The site on this bacterial DUF1330 domain-containing protein posed a mixed chemical problem. Its helices and strands presented methionines, leucines and prolines alongside glutamines and an arginine, so a binder had to cover greasy surface without stranding polar groups away from water. All structures and outcomes here were computed, and none was tested experimentally.

Target sequence: MRIAMSESATLVVTGTPNPNEMESIQGYLQGVMPLLLGAGGKLVKRLKVENVLHGTPSGMAMVMDFDSVEAITTMFASEQYTALIPMRDKGFSAMNILVTRNM

Starting nanobody, numbered sequentially along the chain: QWQLVESGGGLVQAGGSLRLSCTASGFTVSKKVMGWYRQTAGNEREWVAFIFTRGSTYYADSVKGRFTISRDNAKNTVYLQMNSLKPEDTAVYYCAAPRIRSLDDIFDFGFYWGQGTPVTVSS

Backbone model:
Amino acid sequence: MRIAMSESATLVVTGTPNPNEMESIQGYLQGVMPLLLGAGGKLVKRLKVENVLHGTPSGMAMVMDFDSVEAITTMFASEQYTALIPMRDKGFSAMNILVTRNM
Amino acid sequence: QWQLVESGGGLVQAGGSLRLSCTASGFTVSKKVMGWYRQTAGNEREWVAFIFTRGSTYYADSVKGRFTISRDNAKNTVYLQMNSLKPEDTAVYYCAAPRIRSLDDIFDFGFYWGQGTPVTVSS
Repeated sequence: MRIAMSESATLVVTGTPNPNEMESIQGYLQGVMPLLLGAGGKLVKRLKVENVLHGTPSGMAMVMDFDSVEAITTMFASEQYTALIPMRDKGFSAMNILVTRNM
Repeated sequence: QWQLVESGGGLVQAGGSLRLSCTASGFTVSKKVMGWYRQTAGNEREWVAFIFTRGSTYYADSVKGRFTISRDNAKNTVYLQMNSLKPEDTAVYYCAAPRIRSLDDIFDFGFYWGQGTPVTVSS
């Protein structure tokens, strides 16, 4: 029986940048974007939050398409990504990283 | 306004060493995360090494232990010391910096790139 190796997947990220931590924001985004692109990510949208009508405050959102869930999860489990986590947590007061599929 | 210029590439035998340089103008290298990337024919660019503003360094698994990124702030220059070179290190090497200069730029996700410097490692 063949294992299905890919169904397309979409990465959805929301984040609240801490404006007092620009160095960490820059470091995280500089590091993570090449990893996302190297894993085959294709940018769909990048969004600045104008207003939060309800829920947890967020300042930005990004949507990227990938060939598979595994492309996303393998990259986020990598040593290269793990090395960026201190900058992520310092630069953003909140972040949601969501791996999704079409319904 | 801004520019990144790579140099130091060339032809070298396997086991050899090269030192690449990337000189910046229009911004200060110590105030940005600086990186080296490489690209082989028919493939996407892959990251090689980063140096963060506070000096910490990160490397791709394929080069860890062989390559060292560093910078000279007085010359506004970032280096890549490449030792124990292998034929699979053959690529065009690019210096890069993010375009993120402020919160207004945070969503740009773009990079400043240099022109690239070719490295060929013969067996």

In the starting model, the binder's CDR3 loop laid Ile100, Leu103, Ile106, Phe107, Phe109 and Phe111 across a patch including target Pro17, Leu29, Met33 and Met60. CDR1 met target Gln30, and CDR2 reached target Ala83, Leu84 and Met87. This design was the first running best, and each variant was built on the running best of its time.

Carrying Tyr59Leu + Ser102Thr, the binder formed a predicted interaction that roughly matched that of the running best. Binder position 59 lost a glancing contact with target Gln80, while threonine at 102 brushed target Met22 as serine had. Both positions seemed peripheral, and neither mutation was kept.

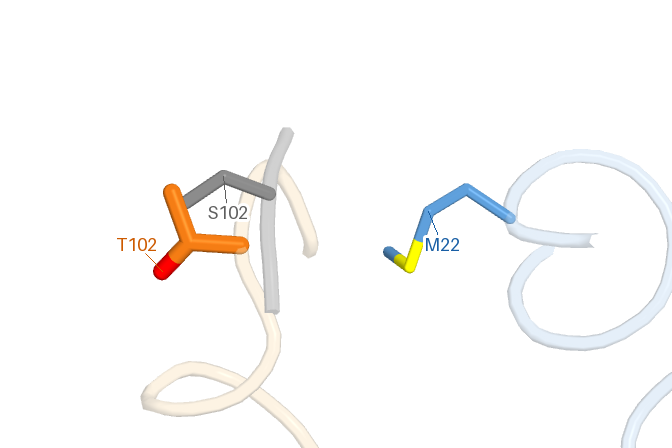
Binder Ser102Thr beside target Met22, with the old side chain gray, the new one orange and target residues blue. The close-ups each come from a single predicted structure, whose polar contacts are dashed; some don't hold up in repeat predictions, and the text doesn't count them.

The predicted affinity of the Leu103Pro + Phe109Arg variant sank below the running best. Binder Leu103 had covered target Pro17, Pro19 and Met22, and Phe109 had lain against target Leu29, Met33, Arg46 and Met62. No reliable pose remained. Proline could have distorted the loop, or the new arginine could have been repelled by target Arg46.

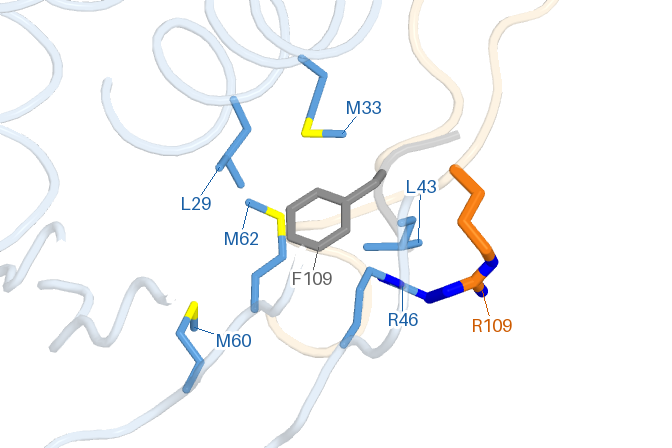
Binder Phe109Arg among target Leu29, Met33, Arg46 and Met62.

Phe52Ser + Ser102Gln versus the running best: the variant was predicted to bind more weakly. It could not be placed with certainty. Losing the binder ring that rested on target Leu84 and Met87 was a plausible cause, though inseparable from the change at 102.

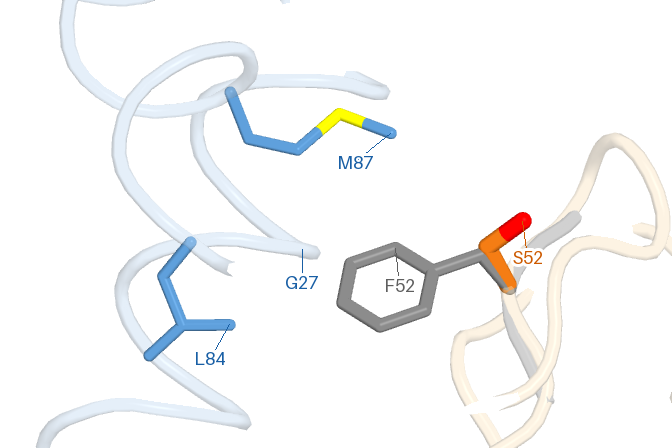
Binder Phe52Ser laid onto the earlier pose, with target Gly27, Leu84 and Met87.

Arg54Gly was unfavorable for modelled binding. Binder Arg54 had sat near target Lys90, yet removing this like charge left no dependable pose. The contacts did not explain the loss; glycine may have loosened CDR2.

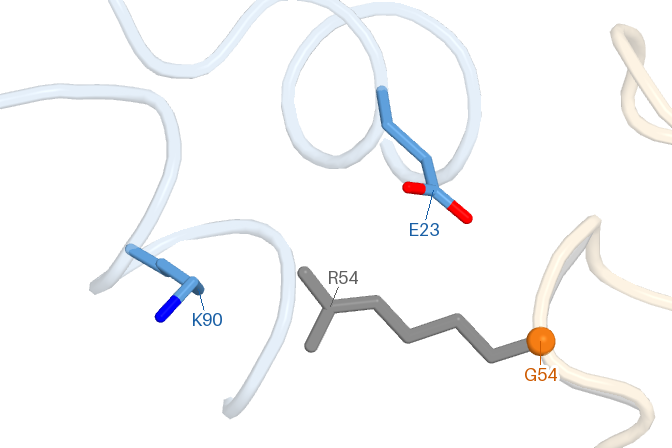
Binder Arg54Gly laid onto the earlier pose, near target Glu23 and Lys90.

Swapping in Val33Ser left an about equally good binder in the prediction. Valine in CDR1 had touched target Gly27 and Gln30, with a backbone hydrogen bond to the latter. Serine instead met target Glu23 and hydrogen-bonded to Gln26, apparently an even trade along this polar stretch. Valine stayed.

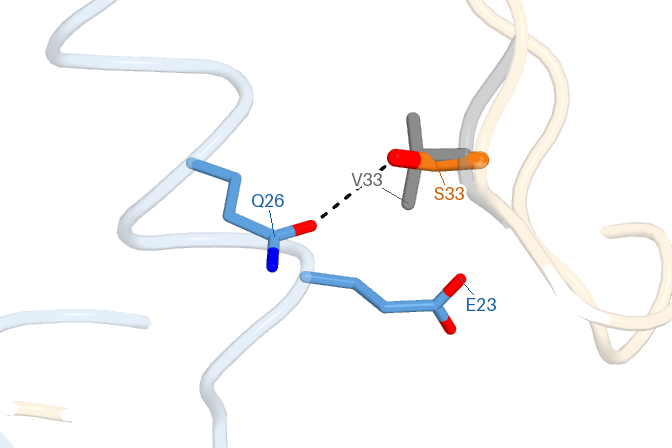
Binder Val33Ser with target Glu23 and Gln26, the old binder laid onto the new pose.

With Phe50Tyr, the binder formed a weaker predicted interaction than the running best. Phenylalanine had only grazed target Gln30 and Gly31, and the variant had no well-defined pose. The added hydroxyl may have lacked room or a partner.

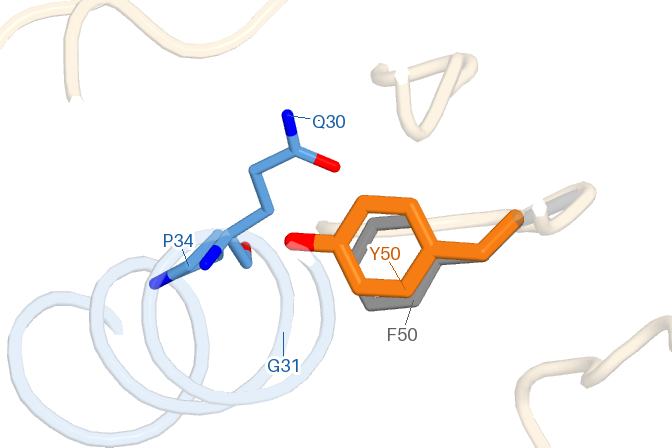
Binder Phe50Tyr laid onto the earlier pose, beside target Gln30, Gly31 and Pro34.

The Pro98Thr variant's computed affinity stayed about level with the running best. Threonine kept proline's contact with target Gln30 and added Gln26. Elsewhere, binder Thr53 gained a backbone hydrogen bond to target Glu23, while binder Phe109 came off target Arg46. These changes seemed to cancel, and proline was retained.

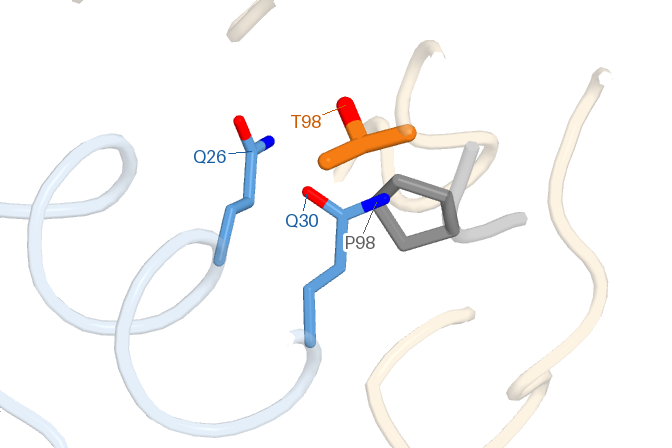
Binder Pro98Thr with target Gln26 and Gln30.

Set against the running best, Val33Asn + Ser102Met was expected to bind more weakly. Binder Val33 had fitted against target Gly27 and Gln30, and Ser102 had skimmed target Met22; the variant gave no trustworthy placement. Since serine had been tolerated at 33, polarity alone seemed an unlikely explanation.

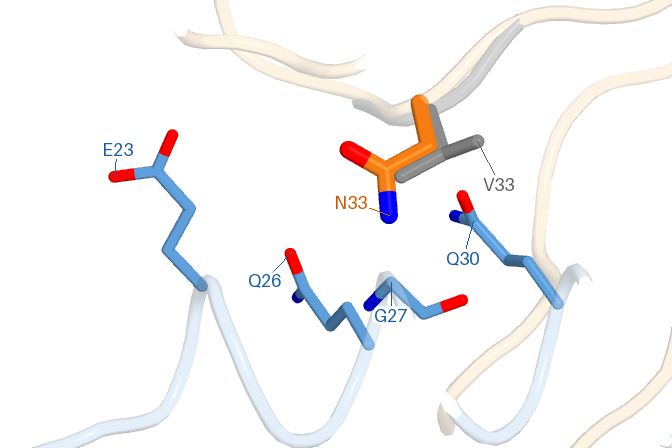
Binder Val33Asn laid onto the earlier pose, with target Glu23, Gln26, Gly27 and Gln30.

Tyr58Leu + Asp104Glu was strongly favorable for predicted binding and became the running best. Binder Tyr58 had leaned on target Ala83, but the pose shifted and leucine settled on target Pro34 and Leu35, a nonpolar helix surface suited to an aliphatic side chain. Binder Trp47 and Phe50 both gained target Leu37, with Trp47 also reaching Gly38. In exchange, binder Phe52 left target Met87, and binder Phe109 left target Leu29 and Arg46. Binder residue 104 only skirted target Lys48 before and after, which pointed toward position 58 without isolating it.

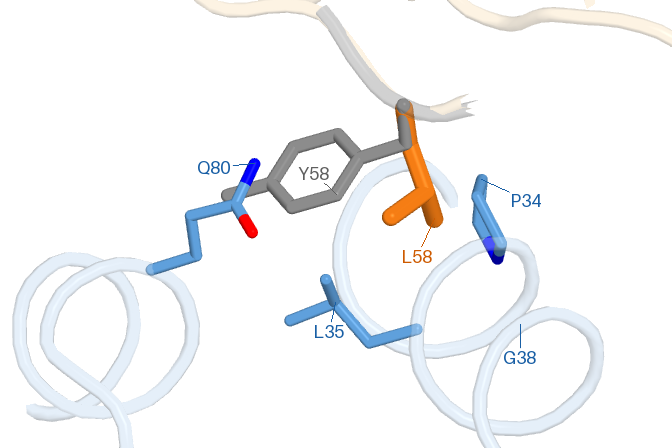
Binder Tyr58Leu with target Pro34, Leu35, Gly38 and Gln80, the old binder laid onto the new pose.

Introducing Ser56Tyr + Phe111Tyr left predicted binding about unchanged. Binder residue 56 exchanged a hydrogen bond to target Gln80 for packing against it, and residue 111 gave up target Met33 for a faint touch on Pro34. Binder Phe109 regained target Leu29 and Arg46, perhaps compensating. The pair was not carried forward.

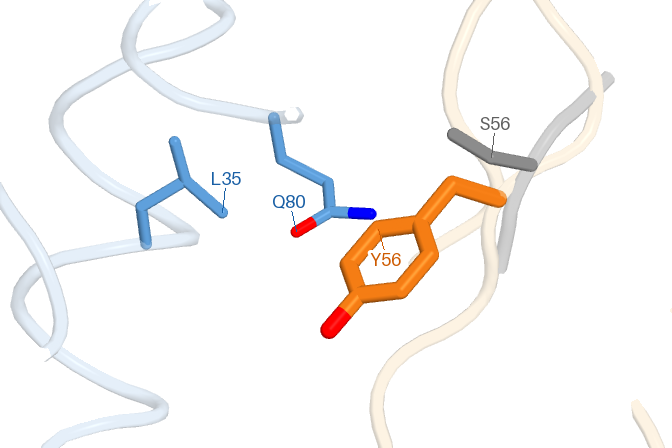
Binder Ser56Tyr near target Leu35 and Gln80.

Carrying Leu58Phe + Ser102Ile, the binder formed a far weaker modelled interaction than the running best. No convincing pose emerged. A rigid ring probably fitted poorly where leucine had met target Pro34 and Leu35, although isoleucine at 102 could have contributed.

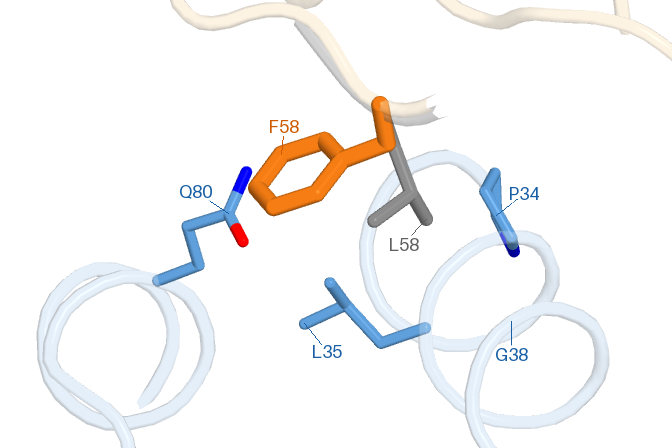
Binder Leu58Phe laid onto the earlier pose, with target Pro34, Leu35, Gly38 and Gln80.

The Ser56Thr variant's predicted affinity fell below the running best. Serine's hydrogen bond to target Gln80 dwindled to a marginal contact, and binder Phe109 recovering target Leu29 did not make up the difference. Threonine's methyl group may have turned the hydroxyl away without offering the packing that tyrosine had.

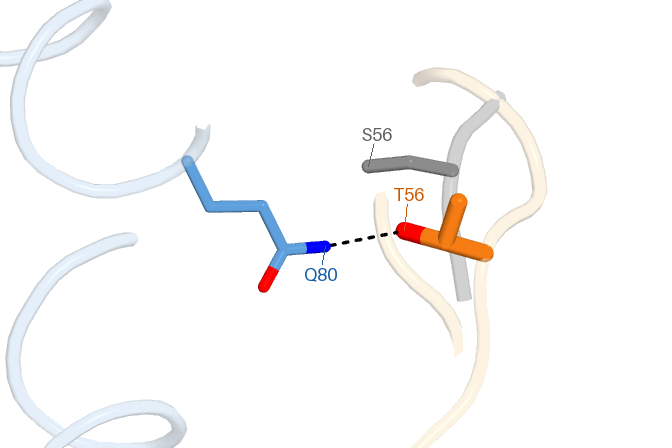
Binder Ser56Thr beside target Gln80.

Leu58Tyr versus the running best: the variant was predicted to bind far more weakly. The pose, with leucine on target Pro34 and Leu35, gave way to an uncertain one. Because binder Glu104 remained, this reversion showed that the earlier gain depended on Leu58. Both aromatic replacements seemed too bulky for that spot.

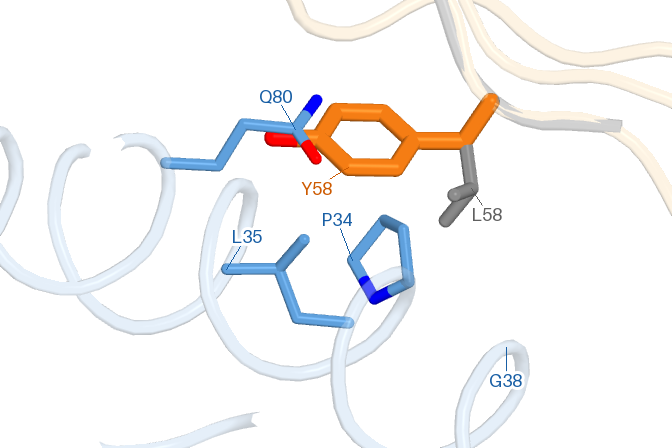
Binder Leu58Tyr laid onto the earlier pose, with target Pro34, Leu35, Gly38 and Gln80.

Ile106Val + Asp108Gly was favorable for computed binding, and both mutations were kept. Valine preserved contacts with target Pro17, Leu29 and Met60, adding Phe92 and a backbone hydrogen bond to Arg46. Glycine surrendered aspartate's salt bridge to that arginine, while binder Ile100 picked up target Gln30. The smaller residues may have let CDR3 sit closer, but neither was tested alone.

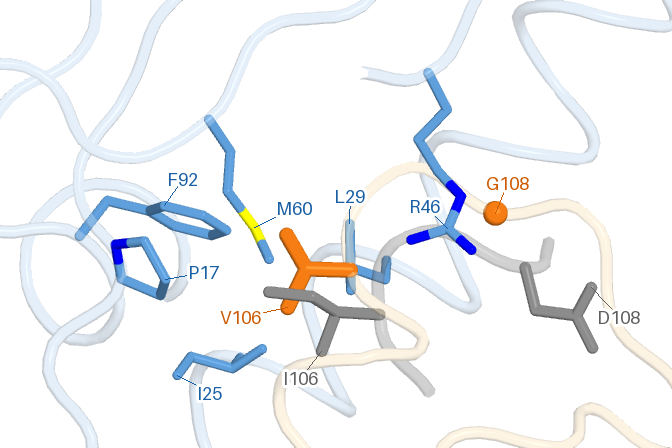
Binder Ile106Val + Asp108Gly among target Pro17, Leu29, Arg46, Met60 and Phe92.

Swapping in Lys32Thr + Gly108Phe left a much weaker predicted binder. Binder residue 32 lost its slight touch on target Gln30. Phe108 made a backbone hydrogen bond to target Arg46, but the pose moved, pulling binder Phe50, Leu58 and Leu103 off target Leu37, Pro34 and Pro19, respectively. That scattered loss of packing probably outweighed the new bond.

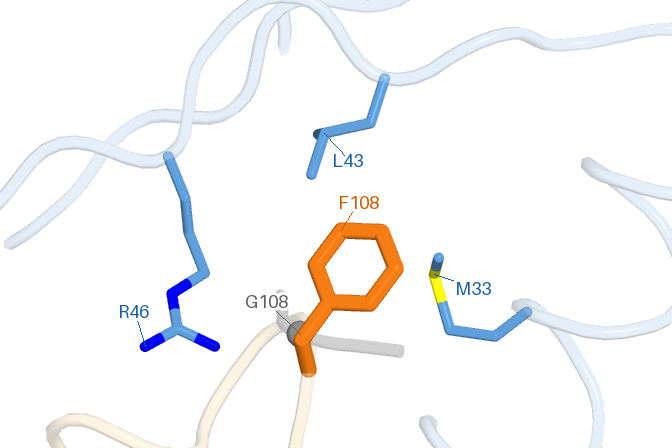
Binder Gly108Phe near target Met33, Leu43 and Arg46.

With Val33His + Pro98Glu, the modelled interaction was far weaker than that of the running best. Both original binder residues had pressed against target Gln30, and the variant found no credible pose. Small polar replacements had been tolerated singly in the starting design, so bulk or charge was the likelier problem.

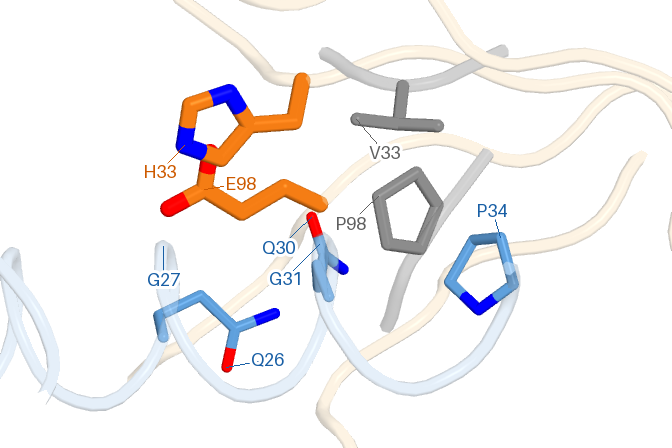
Binder Val33His + Pro98Glu around target Gln26, Gly27, Gln30, Gly31 and Pro34.

The Gly110Tyr variant's predicted affinity rose above the running best, and the mutation was kept. Glycine had made no lasting target contact, whereas tyrosine both lay against target Arg46 and hydrogen-bonded to it. A ring bearing a hydroxyl suits arginine's flat, charged end, which plausibly explained the gain. Binder Phe107 also picked up target Leu29, and binder Phe109 reached target Leu36.

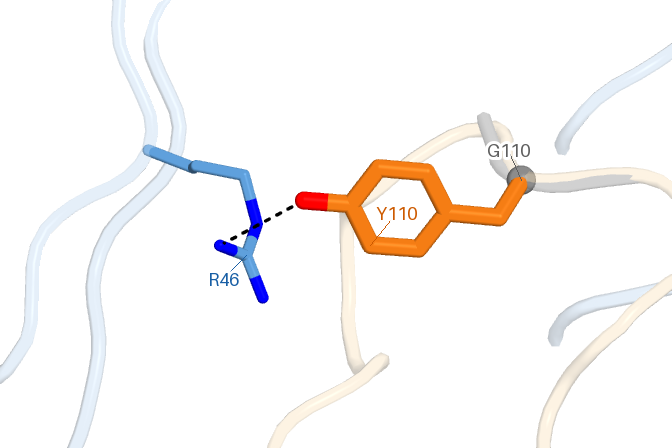
Binder Gly110Tyr beside target Arg46.

The best design overall carried Tyr58Leu + Asp104Glu + Ile106Val + Asp108Gly + Gly110Tyr. It was predicted to bind far better than the start, with a confidently modelled interface.

Final sequence: QWQLVESGGGLVQAGGSLRLSCTASGFTVSKKVMGWYRQTAGNEREWVAFIFTRGSTLYADSVKGRFTISRDNAKNTVYLQMNSLKPEDTAVYYCAAPRIRSLEDVFGFYFYWGQGTPVTVSS

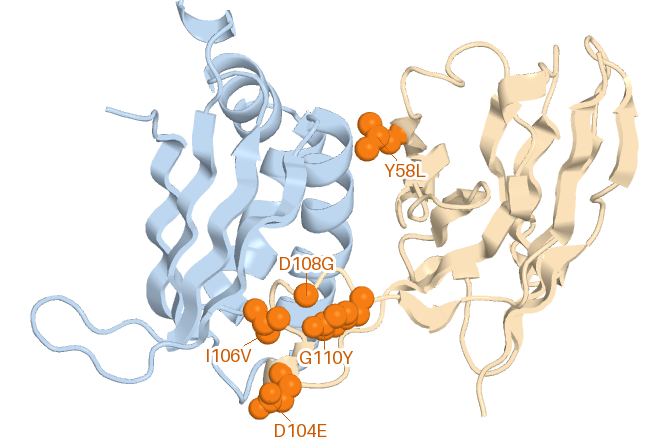
The final complex, with the target pale blue, the binder pale orange and side chains differing from the start as orange spheres.

The predictions favored hydrophobic coverage of two areas. Binder Trp47, Phe50, Phe52 and Leu58 covered the target helix around Pro34, Leu35 and Leu37, with leucine clearly preferred over tyrosine at 58. In CDR3, aliphatic Ile100, Leu103 and Val106 spanned target Pro17, Met22, Leu29 and Phe92, while aromatic Phe107 and Phe109 covered target Met33, Met60, Met62 and Met64.

They also favored a partner for each main polar group: binder Ser56 for target Gln80, backbone hydrogen bonds for target Gln26 and Gln30, and binder Tyr110 with further backbone bonds for target Arg46, where the salt bridge from position 108 was dispensable. They argued against threonine at binder position 56 and, in the starting pose, tyrosine at 50 or glycine at 54. Less certainly, because the mutations came in pairs, they discouraged bulk or charge at binder positions 33 and 98, a large ring at 108, and replacing the hydrophobic side chains at 52, 103 and 109.